# Substitutions in a helical minibinder against DivK

DivK is a bacterial two-component response regulator involved in cell cycle control. The site considered here is a largely helical surface with adjoining loops, where exposed hydrophobic side chains lie among acidic ones.

Target sequence: MKKILVAEDDELNRMVIKEMLALIVPNVNIEIVDNGLEAYLKLKENSYDLILTDIDMPKLDGRELLKKVKGELHLNIPIICVTAFAVTGDKERLLLEGFDDYLSKPIDMNKLGEVIRKFLGENID

Starting binder, 85 residues: PEEMARKLERELDEAIAEFKRKVKEPPSKEKRKRAKRAVRLLIKIKKKVAKVVRKYEEGKLTEKQAEEDLNWHRLQYLAVIKDAN

Here is the predicted structure of the unmutated complex.
């Protein structure tokens, strides 16, 4: 069974993301944490197939989490950043930093589904 | 976007009033606790909606951006209602 880790510090946004993922991938195990440190601790103890992370989070931000995933833990798990920024060049910069893809806020359900299927495959419903 | 915001604000006001009544009724501590949480979250959403309208009126958001933000806040509202019931 595929497993997705989500790091999002806003309670209301966590509730929406939980509902969206339940509709898109009802047979995928979803675990949601409220900061980057908790995400890092979960990754040390558990296996995941995809990581969705906000960039701006308390305790450990999304860029610090990326460095720990790729550099410390040496995990080859796709890590997707969720960003409020739509400034020209931000997309290329995030990919150069090592994120595997991005989603802009506010999250669109169709685009979320496309990203999930891109990295987890078409038959995960 | 002003019409979208007014509709959502009316729905939020109605839900806030409903859950405030549940906070005062004593069927169980768990139901009262759940209603208190719902009230807090719905009020937070109402403030977010007002902020979107203000930014749009100030020219800081396009019509499309404001509508996308309001739709996100509607999704937050629906998630809170589902969780509280």
């Amino acid at each position: 069974m595929k497993k997705i880790l989500v790091a999002e510090d806003d309670e209301l946004n966590r509730m929406v993301i939980k509902e969206m993922l339940a509709l898109i991938v009802p047979n995928v195990n979803i675990e949601i944490v409220d900061n980057g440190l908790e995400a890092y601790l979960k990754l040390k103890e558990n296996s995941y197939d995809l990581i969705l992370t906000d960039i701006d989070m308390p305790k450990l931000d999304g860029r610090e989490l990326l460095k720990k995933v790729k550099g410390e833990l040496h995990l080859n798990i796709p890590i997707i950043c969720v960003t409020a920024f739509a400034v020209t060049g931000d997309k290329e910069r995030l990919l150069l930093e090592g994120f595997d893809d991005y989603l802009s806020k506010p999250i669109d359900m169709n685009k979320l589904g496309e990203v999930i299927r891109k990295f987890l495959g078409e038959n995960i419903d | 976007p002003e019409e979208m915001a007014r509709k959502l604000e009316r729905e939020l006001d109605e839900a806030i009033a409903e859950f405030k009544r549940k906070v005062k009724e004593p069927p169980s501590k768990e139901k009262r606790k759940r209603a208190k949480r719902a009230v807090r979250l719905l009020i937070k959403i109402k403030k977010k909606v007002a902020k979107v309208v203000r930014k749009y009126e100030e020219g800081k958001l396009t019509e499309k951006q404001a509508e996308e933000d309001l739709n996100w806040h509607r999704l937050q509202y629906l998630a809170v209602i589902k969780d509280a019931n």

The target's helical face presents Glu11, Leu12, Asn13, Met15, Val16, Ile17, Glu19 and Met20, and its loops add Asp10, Phe85, Pro106 and Ile107. The binder meets them with its helices 2 and 3. All structures and binding effects here come from computation, with nothing measured. Every substitution is in the binder, and each design is compared with its parent, the best design so far.

## 1. Arg37Lys, Lys48Tyr and Asp69Leu

For the Arg37Lys, Lys48Tyr and Asp69Leu variant, the predicted strength of binding grows. On helix 2, Tyr48 trades a salt bridge to target Asp10 for a hydrogen bond and still lies against target Leu12. Lys37 only grazes target Glu11, where arginine formed a salt bridge. On helix 3, Leu69 rests on target Pro106, which aspartate hardly reached. Better nonpolar contact may explain the gain, though no substitution is isolated. This design becomes the parent.

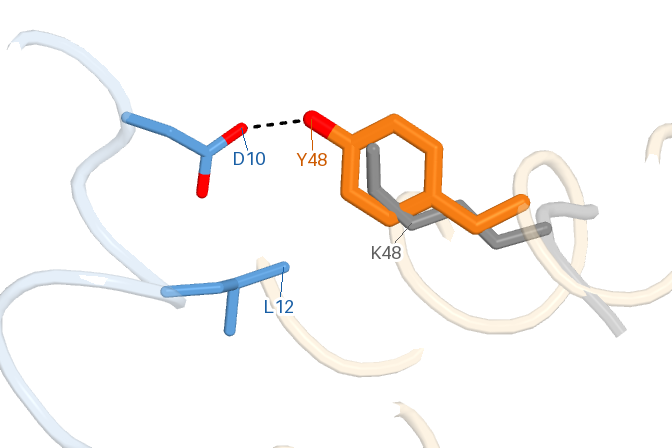
Lys48Tyr beside target Asp10 and Leu12, with the old side chain gray, the new one orange and target residues blue. These views use one predicted model apiece and draw its polar contacts as dashes; the text counts only contacts that most of the models share.

## 2. Trp72Leu and Leu75Tyr

Trp72Leu with Leu75Tyr makes predicted binding much weaker. On helix 3, Trp72 hydrogen-bonds to target Asn13 and spans target Val16, Met20, Pro106 and Ile107. Leucine retains only Pro106, and binder Leu69 loses its own contact with that proline. Tyr75 meets target Val16 as leucine did, so losing the broad indole ring is the likelier cause.

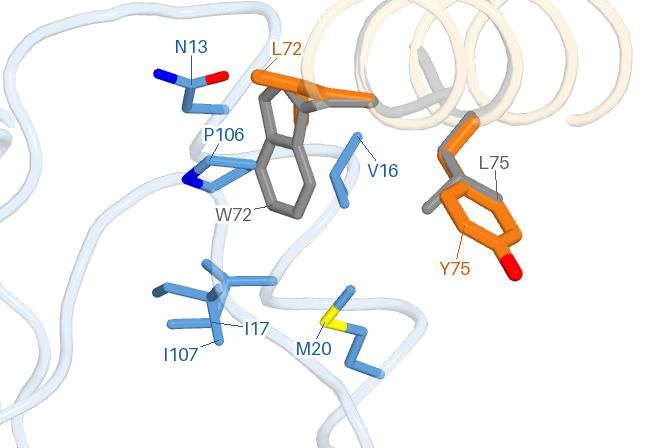
Trp72Leu and Leu75Tyr with target Asn13, Val16, Met20, Pro106 and Ile107.

## 3. Glu2Tyr and Asp83Ala

Glu2Tyr and Asp83Ala, compared with the parent, produce tighter predicted binding. Position 2, on helix 1, has no lasting contact with the target either way. Ala83, near the end of helix 3, gives up most of the aspartate's contact with target Met15. The contacts do not explain the gain, though shedding negative charge may suit this acidic site. This design is the new parent.

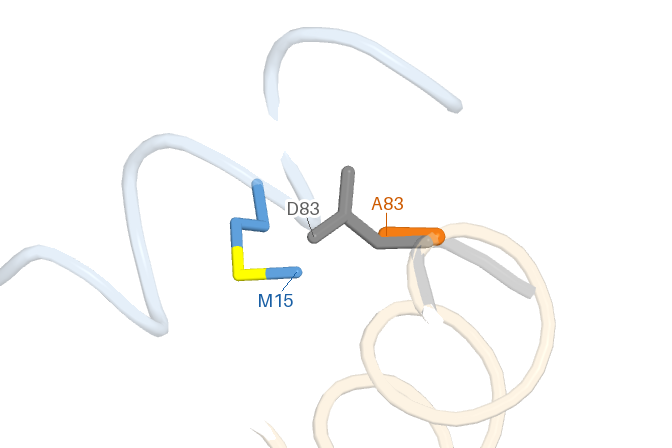
Asp83Ala beside target Met15.

## 4. Ala79Arg and Ala83Gln

With Ala79Arg and Ala83Gln, the prediction is a large loss of affinity. The variant cannot be placed reliably on the target, so its contacts are unknown. In the parent, Ala79 on helix 3 sits against target Met15, and a long, charged arginine may be hard to accommodate there. Gln83 could also contribute.

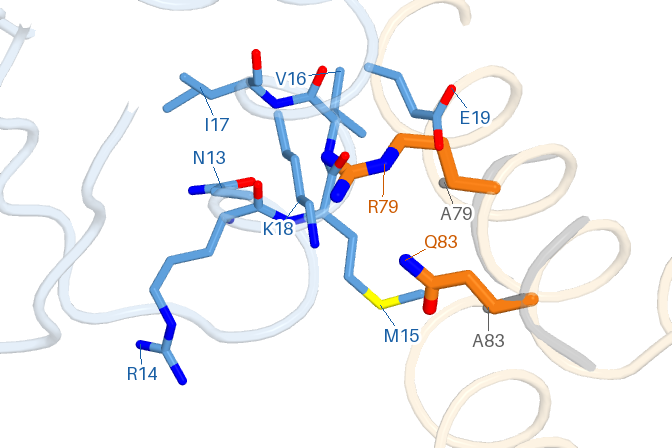
Ala79Arg and Ala83Gln laid onto the parent's pose, near target Met15, Val16 and Glu19.

## 5. Arg40Phe, Trp72Ser and Ala79Trp

Arg40Phe, Trp72Ser and Ala79Trp are predicted to render the binder far less potent at binding the target. No dependable complex emerges. Phenylalanine cannot make the salt bridge from Arg40 on helix 2 to target Glu11, serine cannot cover the surface under Trp72, and tryptophan may crowd target Met15. Any of these could be responsible.

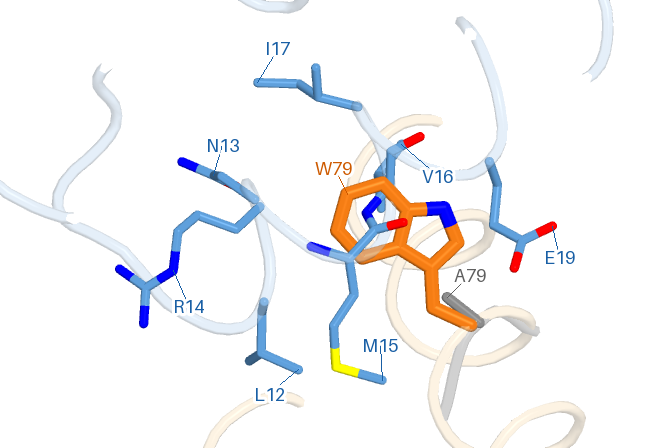
Ala79Trp superimposed on the parent's pose, near target Met15, Val16 and Glu19.

## 6. Leu41Val, Leu69Gln and Gln76Trp

For Leu41Val, Leu69Gln and Gln76Trp together, modelled binding strength shrinks sharply, and the binder's placement is uncertain. In the parent, Leu41 on helix 2 contacts target Glu11 and Leu12, while Leu69 now only brushes target Pro106. Gln76 on helix 3 fits against target Leu12 and Val16 and hydrogen-bonds to Asn13. Shortening position 41 while enlarging 76 plausibly spoils the fit around Leu12.

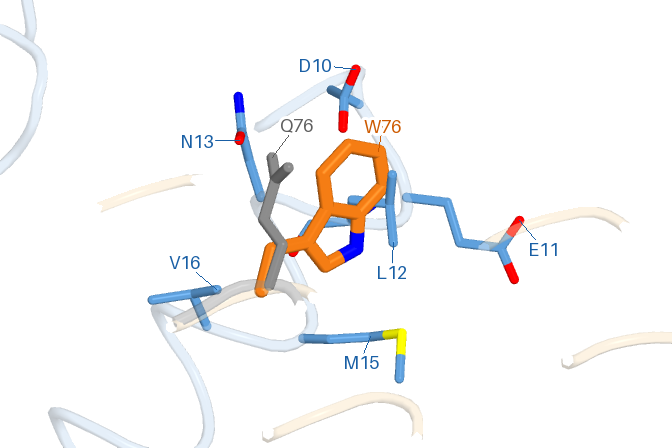
Gln76Trp laid onto the parent's pose, near target Leu12, Asn13 and Val16.

## 7. Leu41Ala, Tyr48Trp and Ala79Phe

Leu41Ala, Tyr48Trp and Ala79Phe make computed binding much weaker, leaving no trustworthy arrangement of the complex. Alanine removes most of the side chain that meets target Leu12, tryptophan lacks the hydroxyl that tyrosine can offer target Asp10, and phenylalanine adds bulk by target Met15. Their effects cannot be separated.

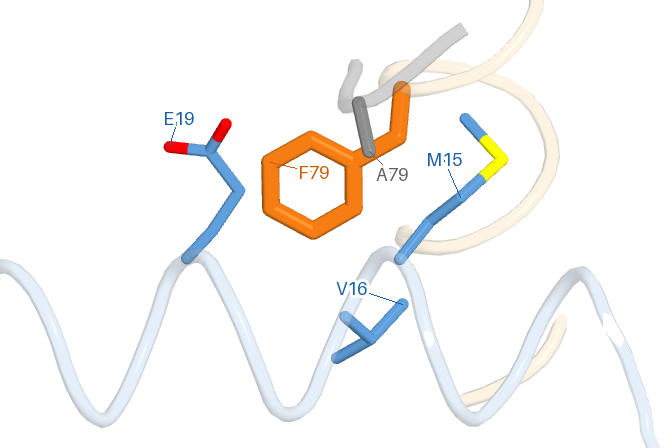
Ala79Phe with target Met15, Val16 and Glu19.

## 8. Arg40Gln and Leu41Phe

Arg40Gln and Leu41Phe produce far looser predicted binding than the parent, with no well-defined docking. Both positions face target Glu11. Glutamine removes the charge that pairs with it, and a rigid phenyl ring may fit poorly where leucine nestles against target Leu12.

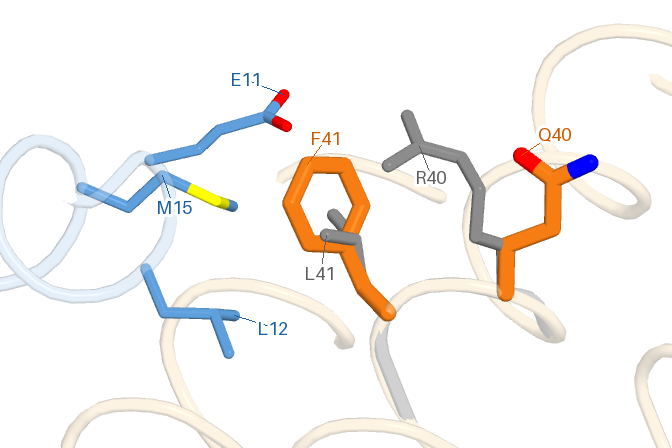
Arg40Gln and Leu41Phe overlaid on the parent's pose, with target Glu11, Leu12 and Met15.

## 9. Leu41Trp, Ile45Val and Gln76Tyr

For Leu41Trp, Ile45Val and Gln76Tyr, the expected outcome is a large loss of affinity. The binder's position is unresolved. In the parent, all three residues surround target Leu12, with 41 and 45 on helix 2 and 76 on helix 3. Adding aromatic rings while trimming the isoleucine probably distorts that cradle.

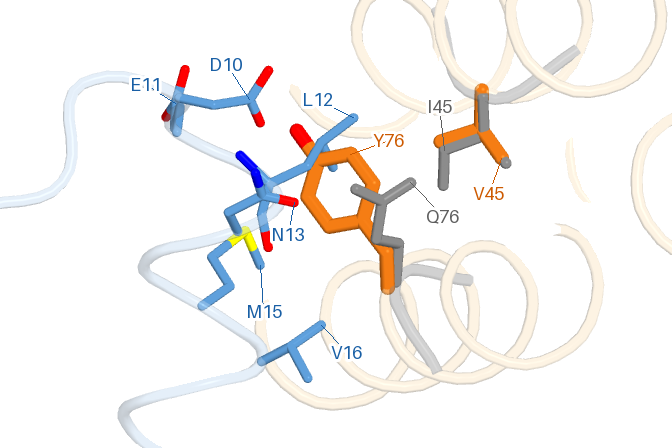
Gln76Tyr and Ile45Val laid onto the parent's pose, near target Leu12, Asn13 and Val16.

## 10. Tyr48Lys and Ala83Asp

Tyr48Lys and Ala83Asp, both reversions, are predicted to leave the binder less potent than the parent. Lys48 recovers its salt bridge to target Asp10 and keeps contact with Leu12, while binder Asp83 and Leu41 both regain target Met15. The restored contacts therefore do not explain the outcome. Tyrosine at 48, alanine at 83 or both seem to help, perhaps because burying a charged group costs it favorable interactions with water.

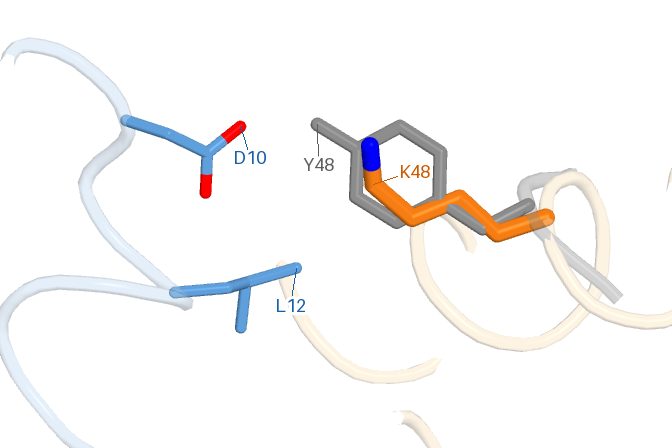
Tyr48Lys beside target Asp10 and Leu12.

## 11. Tyr2Glu and Gln76Met

For the Tyr2Glu and Gln76Met variant, predicted binding strength persists at about the parent's level. Position 2 again makes no stable contact. Met76 keeps target Leu12 and Val16 but loses the hydrogen bond to Asn13, and binder Trp72 no longer lies against that asparagine. A flexible side chain of similar size appears sufficient at 76. The parent is retained.

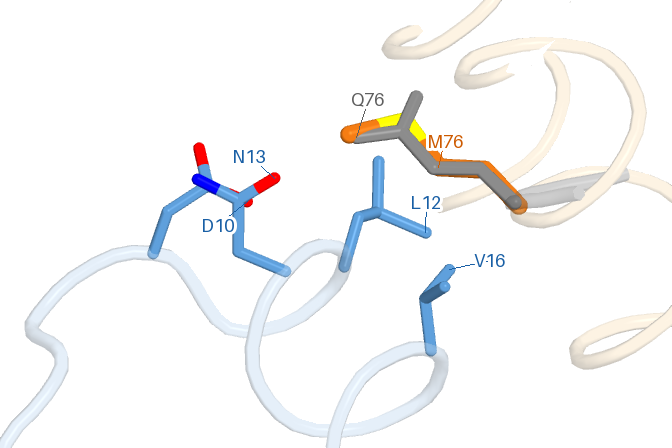
Gln76Met with target Leu12, Asn13 and Val16.

## 12. Gln65Arg and Ala79Phe

Gln65Arg with Ala79Phe makes modelled binding weaker. On helix 3, Arg65 exchanges contact with target Phe85 for hydrogen bonds to the backbone of target Ala84 and Lys105. Phe79 meets target Val16 and Glu19 instead of Met15. The ring can evidently be accommodated, but perhaps at the expense of the close fit alanine allows. Either substitution could account for the decline.

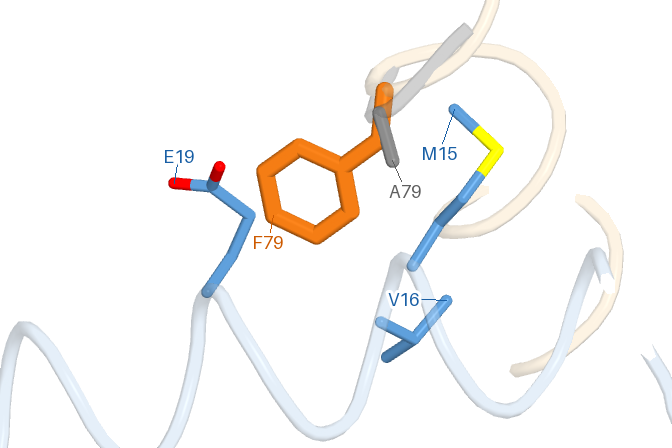
Ala79Phe among target Met15, Val16 and Glu19.

## 13. Glu68Ala and Ala79Lys

Glu68Ala and Ala79Lys, set against the parent, produce much looser computed binding. Ala68 on helix 3 settles onto target Pro106, which glutamate only skimmed. Lys79 keeps target Met15, adds Val16 and forms a salt bridge with Glu19. These contacts look favorable and do not explain the loss, although it fits the pattern of designs with larger residues at 79 faring poorly.

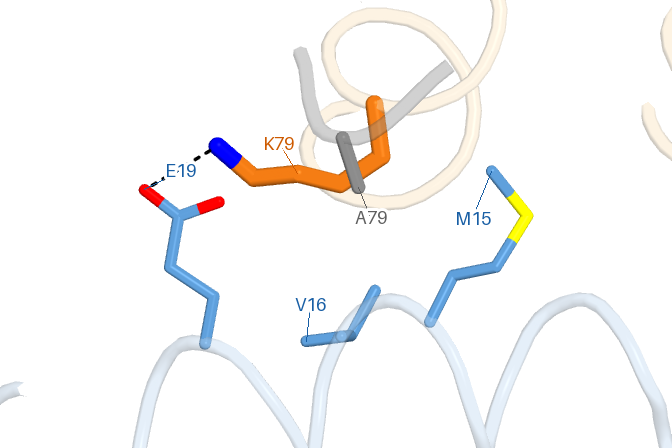
Ala79Lys with target Met15, Val16 and Glu19.

## 14. Leu69Phe and Gln76Met

With Leu69Phe and Gln76Met, essentially no change in affinity is predicted. Phe69 lies against target Lys105 and Pro106, more contact than leucine makes. Met76 touches target Leu12, Asn13 and Val16 without a hydrogen bond, again suggesting that the glutamine's bond is dispensable. The added loop contact brings no net benefit, and the parent stays.

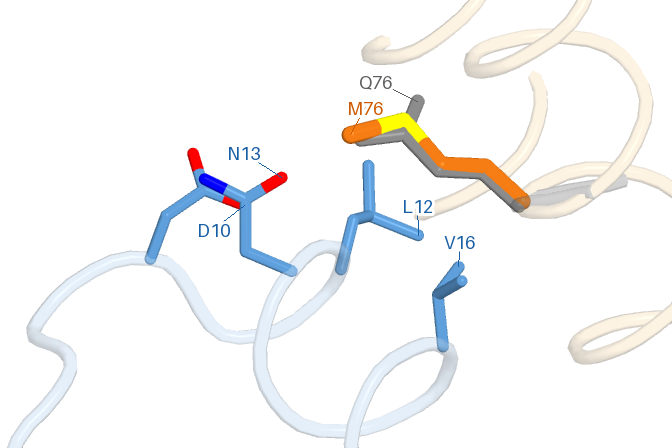
Gln76Met against target Leu12, Asn13 and Val16.

## 15. Leu41Val and Ala83Trp

Leu41Val and Ala83Trp are expected to render the binder far less potent at binding the target. Val41 keeps target Leu12 but no longer reaches Glu11, while Trp83 gains contact with target Met15. The shorter, branched valine may fill its space poorly and is less favorable in a helix, though the bulky tryptophan could also be at fault.

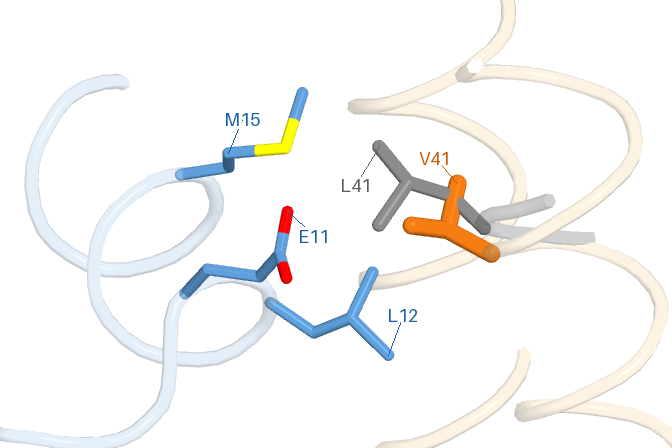
Leu41Val beside target Glu11, Leu12 and Met15.

## 16. Lys37Tyr, Ile45Val and Val80Trp

For Lys37Tyr, Ile45Val and Val80Trp, the computed strength of binding shrinks greatly, and no convincing complex forms. In the current parent, Lys37 does make a salt bridge with target Glu11, which tyrosine cannot replace. Valine at 45 offers target Leu12 less surface, and tryptophan may overfill the space where Val80 on helix 3 meets target Met15.

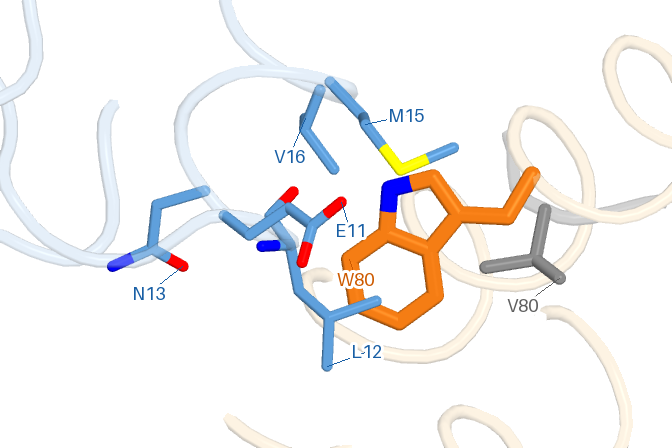
Val80Trp superimposed on the parent's pose, near target Glu11, Leu12 and Met15.

## 17. Glu68Phe, Leu69Val and Val80Phe

Glu68Phe, Leu69Val and Val80Phe make predicted binding much weaker, with no credible placement on the target. The parent's Glu68 and Leu69 make only glancing contact with target Pro106, whereas Val80 sits directly against target Met15. Crowding at 80 would fit both aromatic substitutions there, but neither is tested alone.

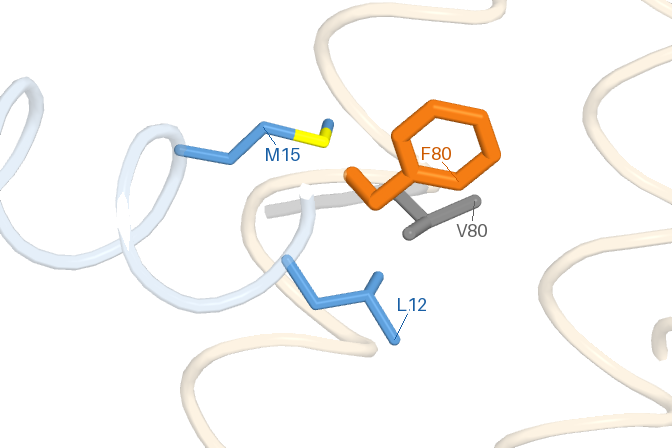
Val80Phe laid onto the parent's pose, beside target Leu12 and Met15.

## The best design

Design 3 is the best overall, carrying Glu2Tyr, Arg37Lys, Lys48Tyr, Asp69Leu and Asp83Ala. It is predicted to bind better than the starting binder, and its interface is modelled with confidence.

Final sequence: PYEMARKLERELDEAIAEFKRKVKEPPSKEKRKRAKKAVRLLIKIKKYVAKVVRKYEEGKLTEKQAEELLNWHRLQYLAVIKAAN

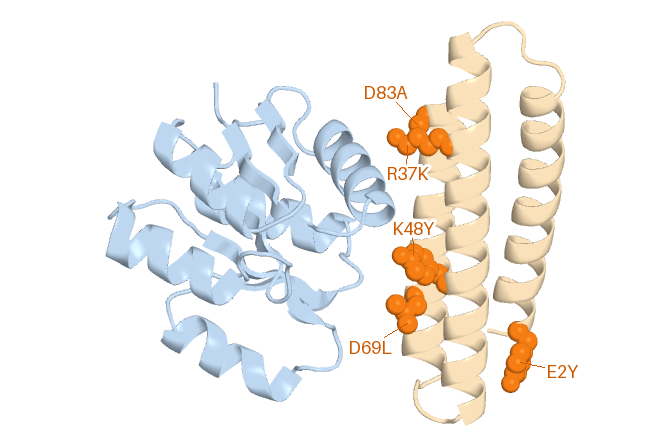
The final complex, with the target pale blue, the binder pale orange and side chains that differ from the start as orange spheres.

## What this target wants

The predictions favor a close fit around target Leu12, Met15 and Val16, bordered by polar partners for the acidic residues. Most substitutions come in groups, so preferences at single positions remain inferences.

On binder helix 2, they favor Leu41 and Ile45 against target Leu12, supported by Lys44. Tyr48 covers the same leucine while hydrogen-bonding to target Asp10, and positive side chains at 37 and 40 pair with target Glu11.

On binder helix 3, they favor the broad ring of Trp72, which links the target's helical face to its Pro106 and Ile107. Leu75 covers target Val16, and position 76 accepts glutamine or methionine. Small residues suit the surface around target Met15, namely Ala79, Val80 and probably Ala83. At the edges, Lys82 pairs with target Glu19, Gln65 meets target Phe85, and position 69 accepts leucine or phenylalanine.

The models argue against shrinking Trp72 or Ile45, resizing Leu41, removing the positive charges facing target Glu11, enlarging 79 or 80, and placing aromatic rings at 76. An added contact or salt bridge does not by itself improve predicted binding at this site.